# Reading a binder, edit by edit: a small helical protein against a dioxygenase beta subunit

The target is the aromatic-ring-hydroxylating dioxygenase subunit beta from Alphaproteobacteria, part of an enzyme family that adds oxygen to aromatic rings. The binder is a minibinder of 69 residues. Every structure and every binding outcome below comes from computation; nothing here was measured in a lab.

Target sequence: MTKNNRSGDNQSAFGELLFVREVEQFLFYEVGLLDDRRFEDWTDLFTEDGYYWAPAEINQPDPASGVSLFFDDVPMMRIRFARLRHPRVHSQIPPSRTSHSISNVTAKRSGTGDRVEVEARFQMLDYRPGHDQRAFGGKYEYVLSRGDGGRFRIASKKAVIINCDDVHLPVAVPF

Starting binder sequence: MSEEDELKEEIIEILQELAEYLEENGYTPEAKREVRKQLYKVYKKMEKNGIDDDALWDEFFNFRDKIFQ

Predicted complex (target, then binder):
């Protein structure tokens, strides 16, 4: 046994636990914004060239190779949620109420310095008044970046629901 | 007609042209991606000019909904 092994190992192991915990807290915050209907704040988490992707086909390798349930870059996210800025524009569809839960988070530093690759599992309840409550579940894959202030930003978020290739009624809130 | 009315007519014409483009090319992923790019330009123009016409925004959002599904 080396004399300082316990201290060095504990600090390194503790540092990795803190790293994963920071990532978890960010993911909880990210989906919490969706559940609180803070969609502009959610959009602001993405990098300028970031995107959100929910494929509609099993094992789809990229958004261009098939159909997607969602495929939004930041401009498209702005359009998707623009109705919030125009409260007098009426919709016949009542707002969805959602609850996202995240588990099984793993994270590793990779790529060109500031990048963090994250995988997680999720479940989402979605209730639109007048309709049956729906449950979705699947896998998240993120690429996060750490900006100058040390805050995470989303370079990409991929959400694969287990029934992605089924016929779905419209889904208003991202997975 | 006023400058604002001319802008609103221009926006309506652009939305009509985008709808025609989709009819000619179909609602393929490629055509929808092209329309999404143009729709963002319309959105930015409407916001930059402070458009607060509820009916025009309703037309914009009704068209948007066609390409998000």

The site centers on a target helix that shows two faces to a binder. One is greasy, with P75, M76, I79 and A82. The other is strongly positive, with R78, R80, R83 and R85. On one side lie F71, D72 and D73; on the other, a loop carries H86, R88, V89 and H90.

The starting binder meets this site with its second and third helices. L39, Y40, F60 and F68 gather around I79, while Y43 sits against A82. F61 reaches A82, R83, H86 and V89, and W57 covers H86 and V89. Around them, binder acids pair with target arginines: E47 with R85, D65 with R83, and D54 with R88.

Each step below changes one or more binder residues in the working design, which is the best version so far. An edit is kept only if the new version is predicted to bind more tightly.

## 1. Y43Q/F60M

What happens when two aromatic residues facing the target helix give way to a polar glutamine and a flexible methionine? With Y43Q/F60M, the binder is predicted to bind much more weakly, so the starting design remains the working design. Y43 had rested against A82 and F60 against I79. The model finds no reliable placement for the new version, so its contacts can't be read. One likely factor is that glutamine is a poorer match than tyrosine for a nonpolar neighbor like A82, but the two edits came together and can't be separated.

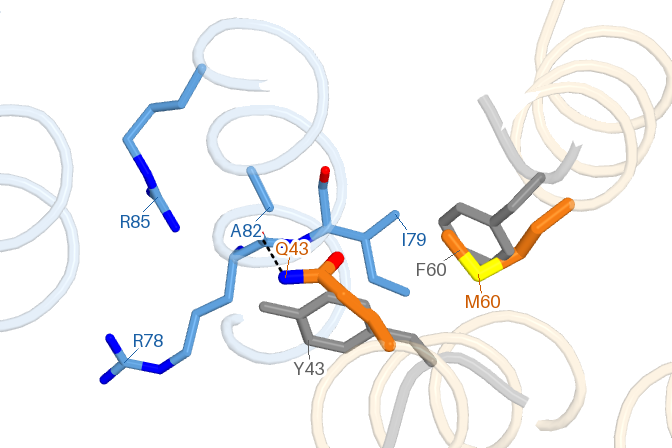
Close-up of Y43Q/F60M, with the old side chain in gray, the new one in orange and target residues R78, I79, A82 and R85 in blue. Dashes in these pictures mark polar contacts in a single prediction; the discussion ignores those that don't recur across predictions.

## 2. F68R

Can the phenylalanine near the end of helix 3 become an arginine? F68R is predicted to bind more weakly, and the working design stays as it was. F68 lies against M76, I79 and R80 of the target. No trustworthy pose emerges for R68, but this edit stands alone, so the loss belongs to it. Arginine probably suffers here because it swaps a greasy ring for a positive charge beside the target's own R80.

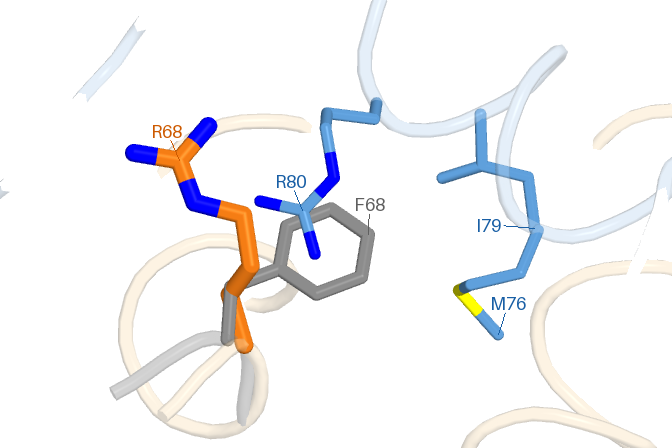
Close-up of F68R, laid onto the earlier design's pose, with target residues M76, I79 and R80.

## 3. D58M/F61R/Q69L

What if three positions on helix 3 and the tail change at once, with D58M, F61R and Q69L? This version is predicted to bind much more weakly and is set aside. In the working design, F61 nestles among A82, R83, H86 and V89, D58 touches V89, and Q69 has no lasting contact with the target. The variant's pose is too uncertain to interpret. A plausible contributor is F61R, which puts a positive charge near R83, though the trio doesn't prove it.

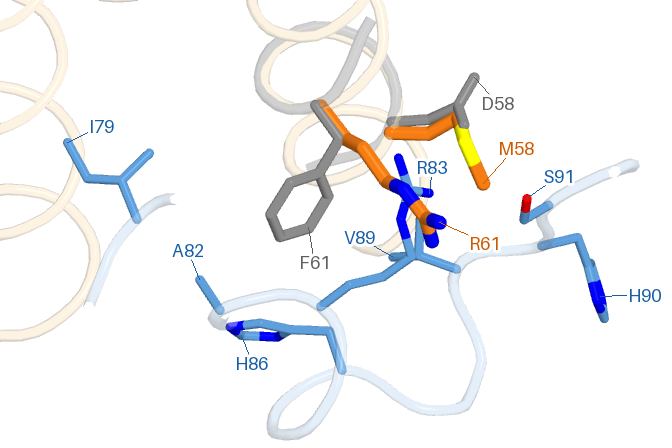
Close-up of F61R and D58M, laid onto the earlier design's pose, with target residues I79, A82, R83, H86, V89, H90 and S91.

## 4. Y43L/W57N

Does the interface tolerate losing the tyrosine at 43 and the tryptophan at 57? Y43L/W57N is predicted to bind much more weakly, so neither edit is carried forward. Y43 sits against A82, and W57 spreads over H86 and V89. Once more the model can't settle on how the variant docks. Asparagine is small and polar, so it probably can't replace the broad tryptophan surface, but the share owed to each edit remains unknown.

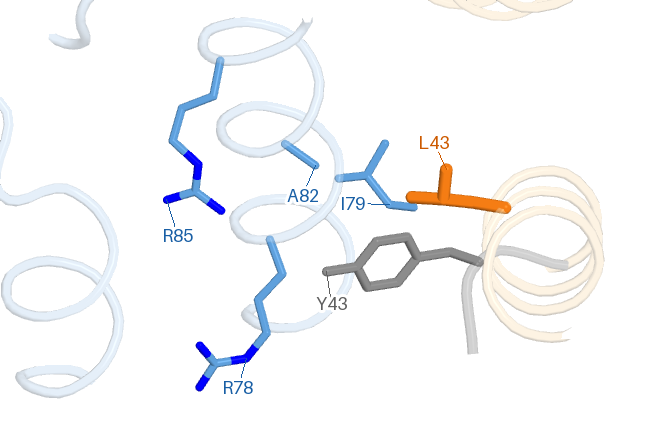
Close-up of Y43L, with target residues R78, I79, A82 and R85.

## 5. D58E

What does one extra carbon do when the acid at 58 is lengthened but keeps its charge? D58E is predicted to bind more tightly, and E58 enters the working design. Before and after, the residue touches V89 in the target's loop. The only other listed change is a loss: F68 no longer reaches I79. The contacts therefore don't explain the gain.

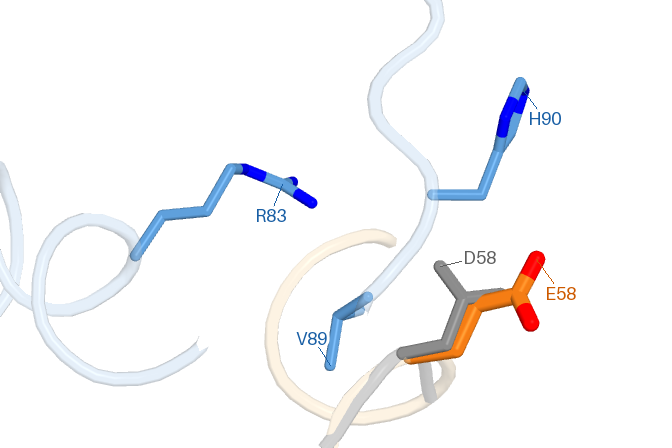
Close-up of D58E, with target residues R83, V89 and H90.

## 6. L39F/E47R

Can helix 2 take a bulkier greasy residue at 39 and a reversed charge at 47? L39F/E47R is predicted to bind much more weakly, leaving the working design unchanged. L39 sits against I79, and E47 forms a salt bridge with R85. The variant has no dependable pose. Arginine at 47 would face R85 with like charge, which is a reasonable suspect, although L39F may also contribute.

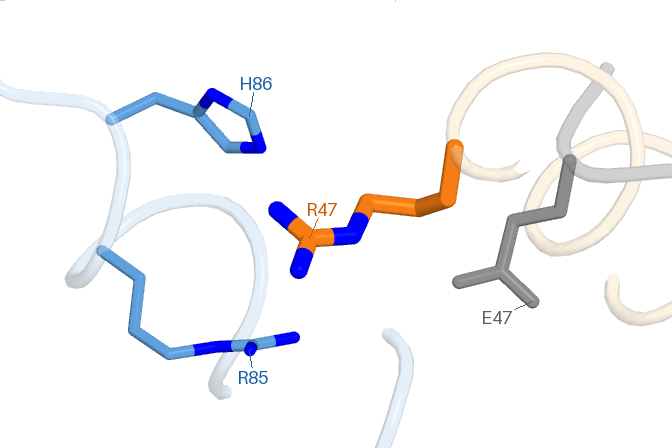
Close-up of E47R, with target residues R85 and H86.

## 7. R64L/I67M

Is the arginine at 64 better replaced by a greasy leucine, with methionine at 67? R64L/I67M is predicted to bind more weakly, and both edits are dropped. R64 plays a mixed role: its side chain hydrogen-bonds to the backbone of I79 and R80 and lies along I79, yet its charge sits close to that of R83. I67 has no steady contact. Leucine would give up the hydrogen bonds but also relieve the repulsion, so the contacts alone don't settle why the pair does poorly, and the variant's pose is unclear.

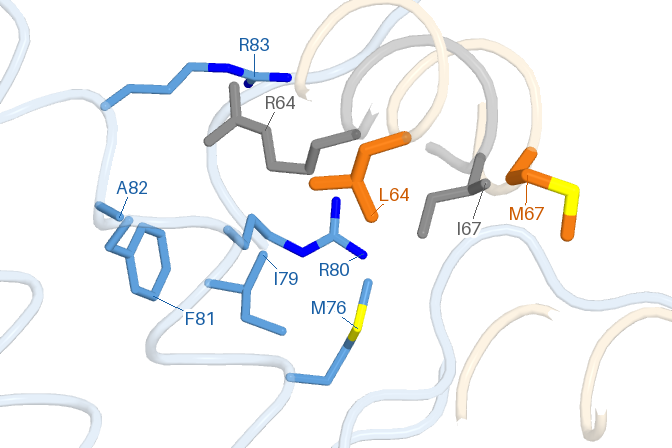
Close-up of R64L/I67M, with target residues M76, I79, R80, F81, A82 and R83.

## 8. R33V/E58R/F61K

What if R33 loses its charge while 58 and 61 both become positive? R33V/E58R/F61K is predicted to bind much more weakly, so the working design holds. R33 only grazes A64 of the target, E58 touches V89, and F61 fills the space among A82, R83, H86 and V89. No convincing pose is available for the triple variant. Two new positive charges near R83 and R88 would be expected to repel, but the separate effects can't be told apart.

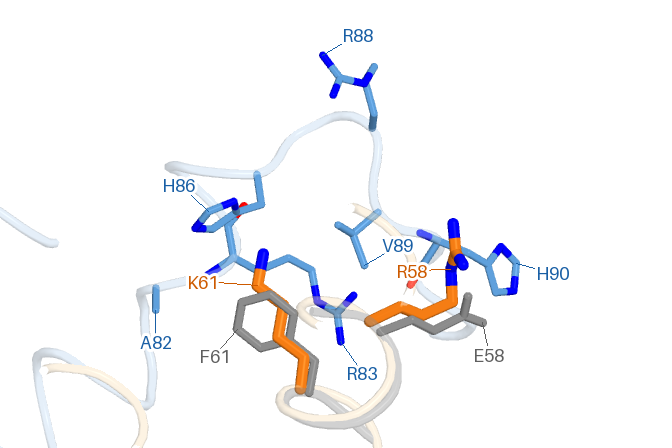
Close-up of F61K and E58R, laid onto the earlier design's pose, with target residues A82, R83, H86, R88, V89 and H90.

## 9. R36N/E58M

Could R36 shrink to asparagine while E58 becomes methionine? R36N/E58M is predicted to bind more weakly, and neither edit is kept. R36 hydrogen-bonds to the backbone of F71 and lies against M76, while E58 touches V89. The model is unsure where the new side chains go. Short, polar asparagine may be a poor neighbor for M76, though E58M could be just as responsible.

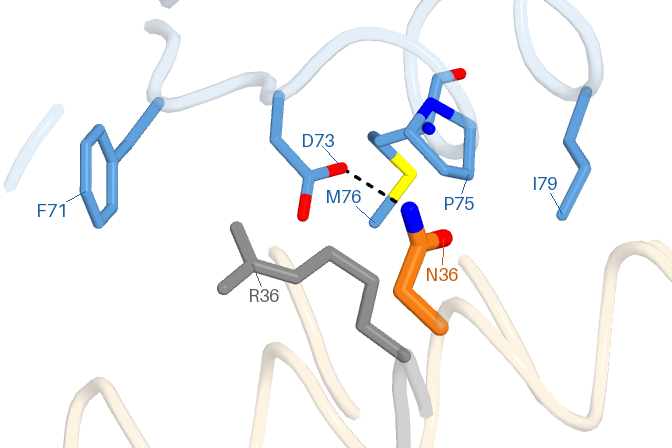
Close-up of R36N, with target residues F71, D73, P75, M76 and I79.

## 10. R36A/Y40D/R64V

What if two binder arginines become small nonpolar residues and Y40 becomes an acid? R36A/Y40D/R64V is predicted to bind much more tightly, and all three edits join the working design. A36 still touches M76 and V64 still touches I79, although the hydrogen bonds made by both arginines are gone. D40 stays near P75, gives up I79 and gains a salt bridge with R78. Elsewhere, R33 now reaches F71 and D73, and Y43 hydrogen-bonds to H86. Less positive and more negative charge plausibly suits this arginine-rich surface, but the gain belongs to the set, not to any one edit.

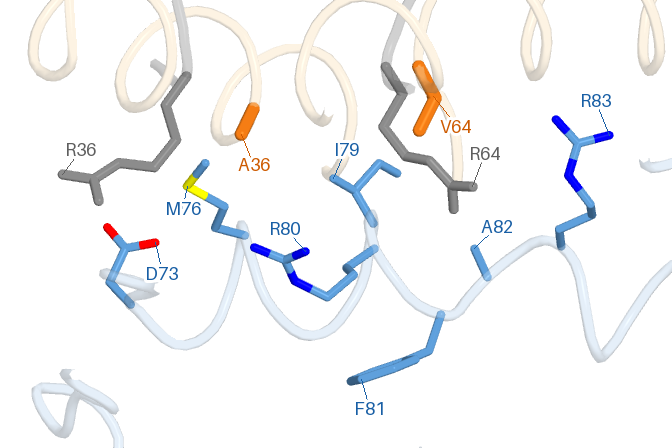
Close-up of R64V and R36A, with target residues D73, M76, I79, R80, F81, A82 and R83.

## 11. Y43I

With that background in place, can Y43 be replaced by isoleucine? Y43I is predicted to bind more tightly, and I43 is carried forward. The contacts make this a surprise: Y43 lay against I79, A82 and H86 and hydrogen-bonded to H86, whereas I43 makes only light contact with I79, A82, R85 and H86. F60 also lets go of I79. In return, D40 reaches I79 and E47 settles against H86. Those small gains may help, but they don't clearly account for the improvement.

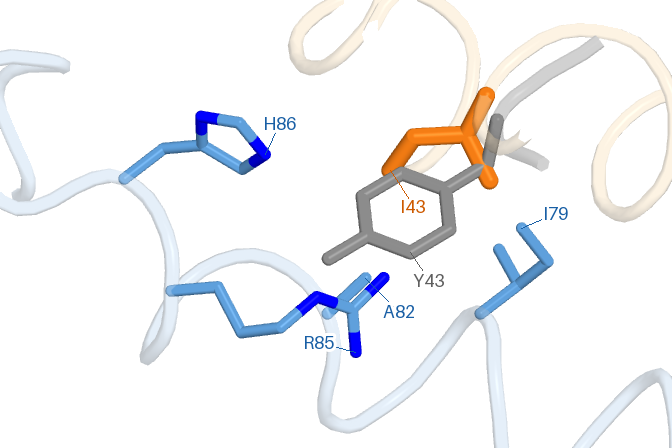
Close-up of Y43I, with target residues I79, A82, R85 and H86.

## 12. I51L/F68L

Does it matter which greasy residue sits at 51 and at 68? I51L/F68L is predicted to bind about as tightly as before, so the working design keeps I51 and F68. Position 51 has no steady target contact with either residue. L68 holds on to M76 and R80 but loses I79, and D40 loses I79 too, while W57 gains V89. Leucine is still nonpolar, which probably explains why the swap at 68 costs so little.

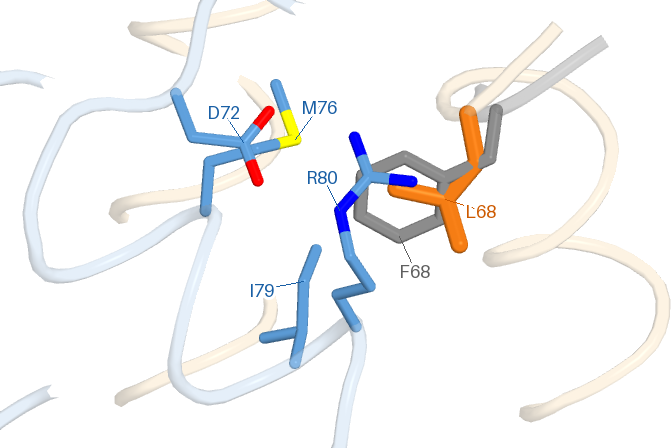
Close-up of F68L, with target residues D72, M76, I79 and R80.

## 13. R33Q/E58Q

What if two charged residues, R33 and E58, both become neutral glutamine? R33Q/E58Q is predicted to bind more tightly, and both glutamines enter the working design. R33 had a salt bridge with D73; Q33 keeps the contact but not the charge pairing. At 58, the side chain's hydrogen bond to the backbone of H90 survives, and its packing shifts from V89 to H90. Keeping that bond without a charge may be favorable, but the contacts don't fully explain the gain or divide it between the edits.

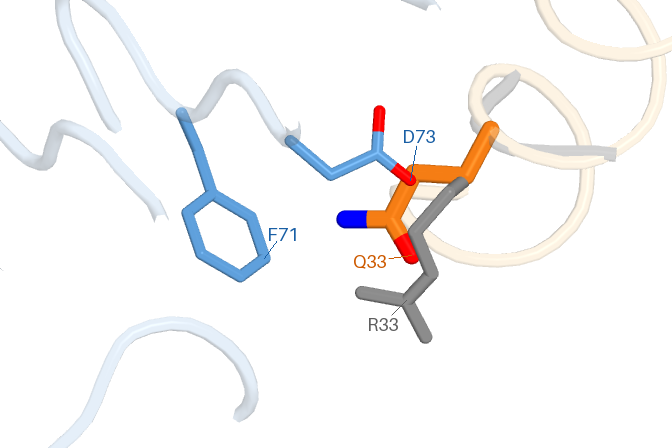
Close-up of R33Q, with target residues F71 and D73.

## 14. V35A

What does trimming V35 on helix 2 to alanine do? V35A is predicted to bind with essentially unchanged strength, so V35 stays. Neither valine nor alanine makes a steady contact with the target, which fits the flat result.

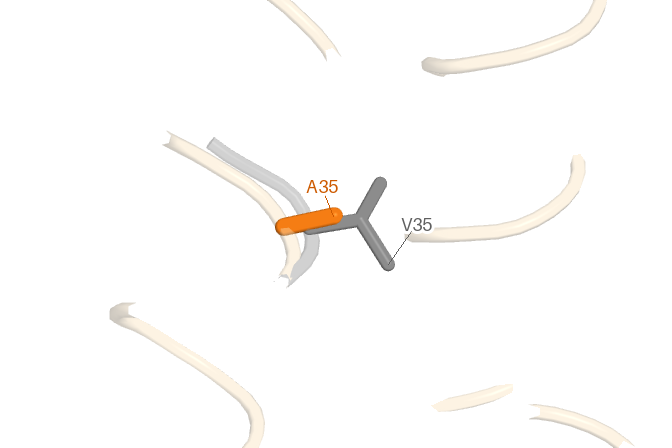
Close-up of V35A, where no target residue is close enough to be drawn.

## 15. Q33M/D54Q/Q58N

Can a greasier residue at 33 go along with a neutral 54 and a shorter 58? Q33M/D54Q/Q58N is predicted to bind about equally tightly, so the working design doesn't change. M33 gains ground, touching F71 and D72 as well as D73. Against that, Q54 loses the salt bridge with R88 and merely skims R88 and V89, N58 drops the hydrogen bond to H90's backbone, and D52 loses its own salt bridge with R88. The gains and losses may roughly cancel.

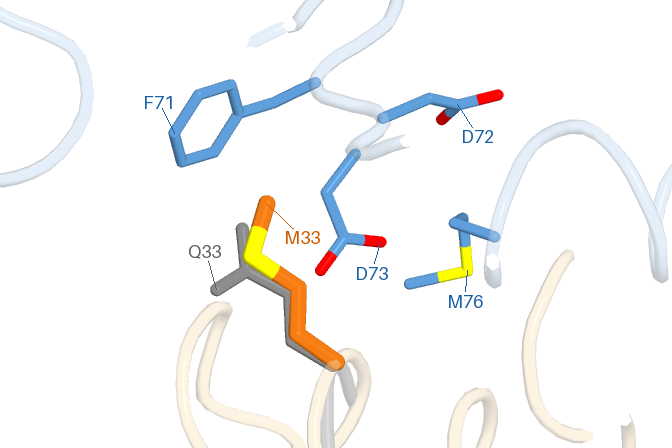
Close-up of Q33M, with target residues F71, D72, D73 and M76.

## 16. L39R

Can the leucine at 39 become an arginine? L39R is predicted to bind much more weakly, and L39 stays. Leucine rests against I79, and the model gives no firm pose for the replacement. Since this edit is alone, the loss is its own. Arginine likely fails because it brings charge to a greasy contact, with the target's R78 nearby.

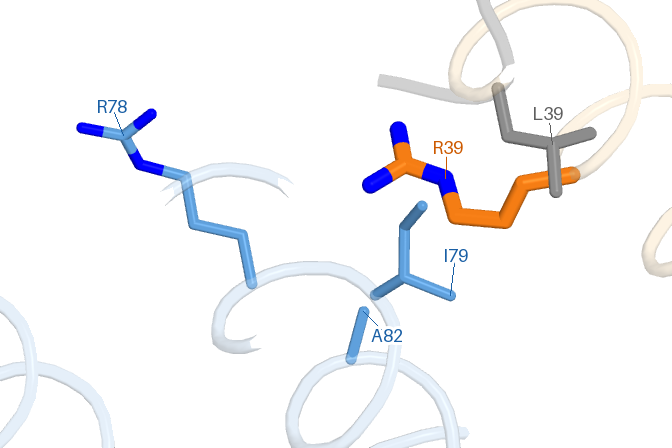
Close-up of L39R, with target residues R78, I79 and A82.

## The best design

The best design overall is the working design after step 13. It carries R33Q, R36A, Y40D, Y43I, D58Q and R64V relative to the start, and it is predicted to bind much more tightly than the starting binder.

Best binder sequence: MSEEDELKEEIIEILQELAEYLEENGYTPEAKQEVAKQLDKVIKKMEKNGIDDDALWQEFFNFVDKIFQ

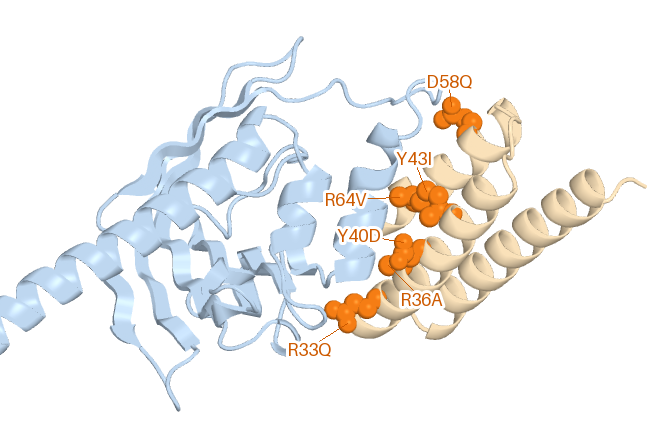
The whole complex, with the target in pale blue, the binder in pale orange and the side chains that differ from the start as orange spheres.

## What this target wants from a binder

The predictions favor a greasy core facing M76, I79 and A82. Positions 39 and 68 should stay nonpolar: arginine alone hurts at each, while leucine at 68 does about as well as phenylalanine when paired with I51L. Isoleucine is favored over tyrosine at 43. Small nonpolar residues at 36 and 64 belong to the most successful combination, though their individual effects are unknown. F61 and W57 cover A82, H86 and V89 between them; replacing them coincided with large losses, but always alongside other edits, so keeping these aromatics is prudent rather than proven.

Around that core, the predictions favor acids facing the target's arginines: D40 toward R78, E47 toward R85, D65 toward R83, and D52 and D54 toward R88. The support varies. D65 was never changed, and the pairings with R88 were lost in step 15 without a clear penalty.

At the loop, position 58 does well with a side chain that can hydrogen-bond to the backbone of H90, as glutamine does. Position 33, near D73, accepts glutamine, and methionine also appears in a combination that holds steady.

The main thing to avoid is new positive charge against this arginine-rich helix, especially where a greasy side chain already fits. Positions without steady target contact, such as 35 and 51, offer little to gain from the small nonpolar swaps tried here.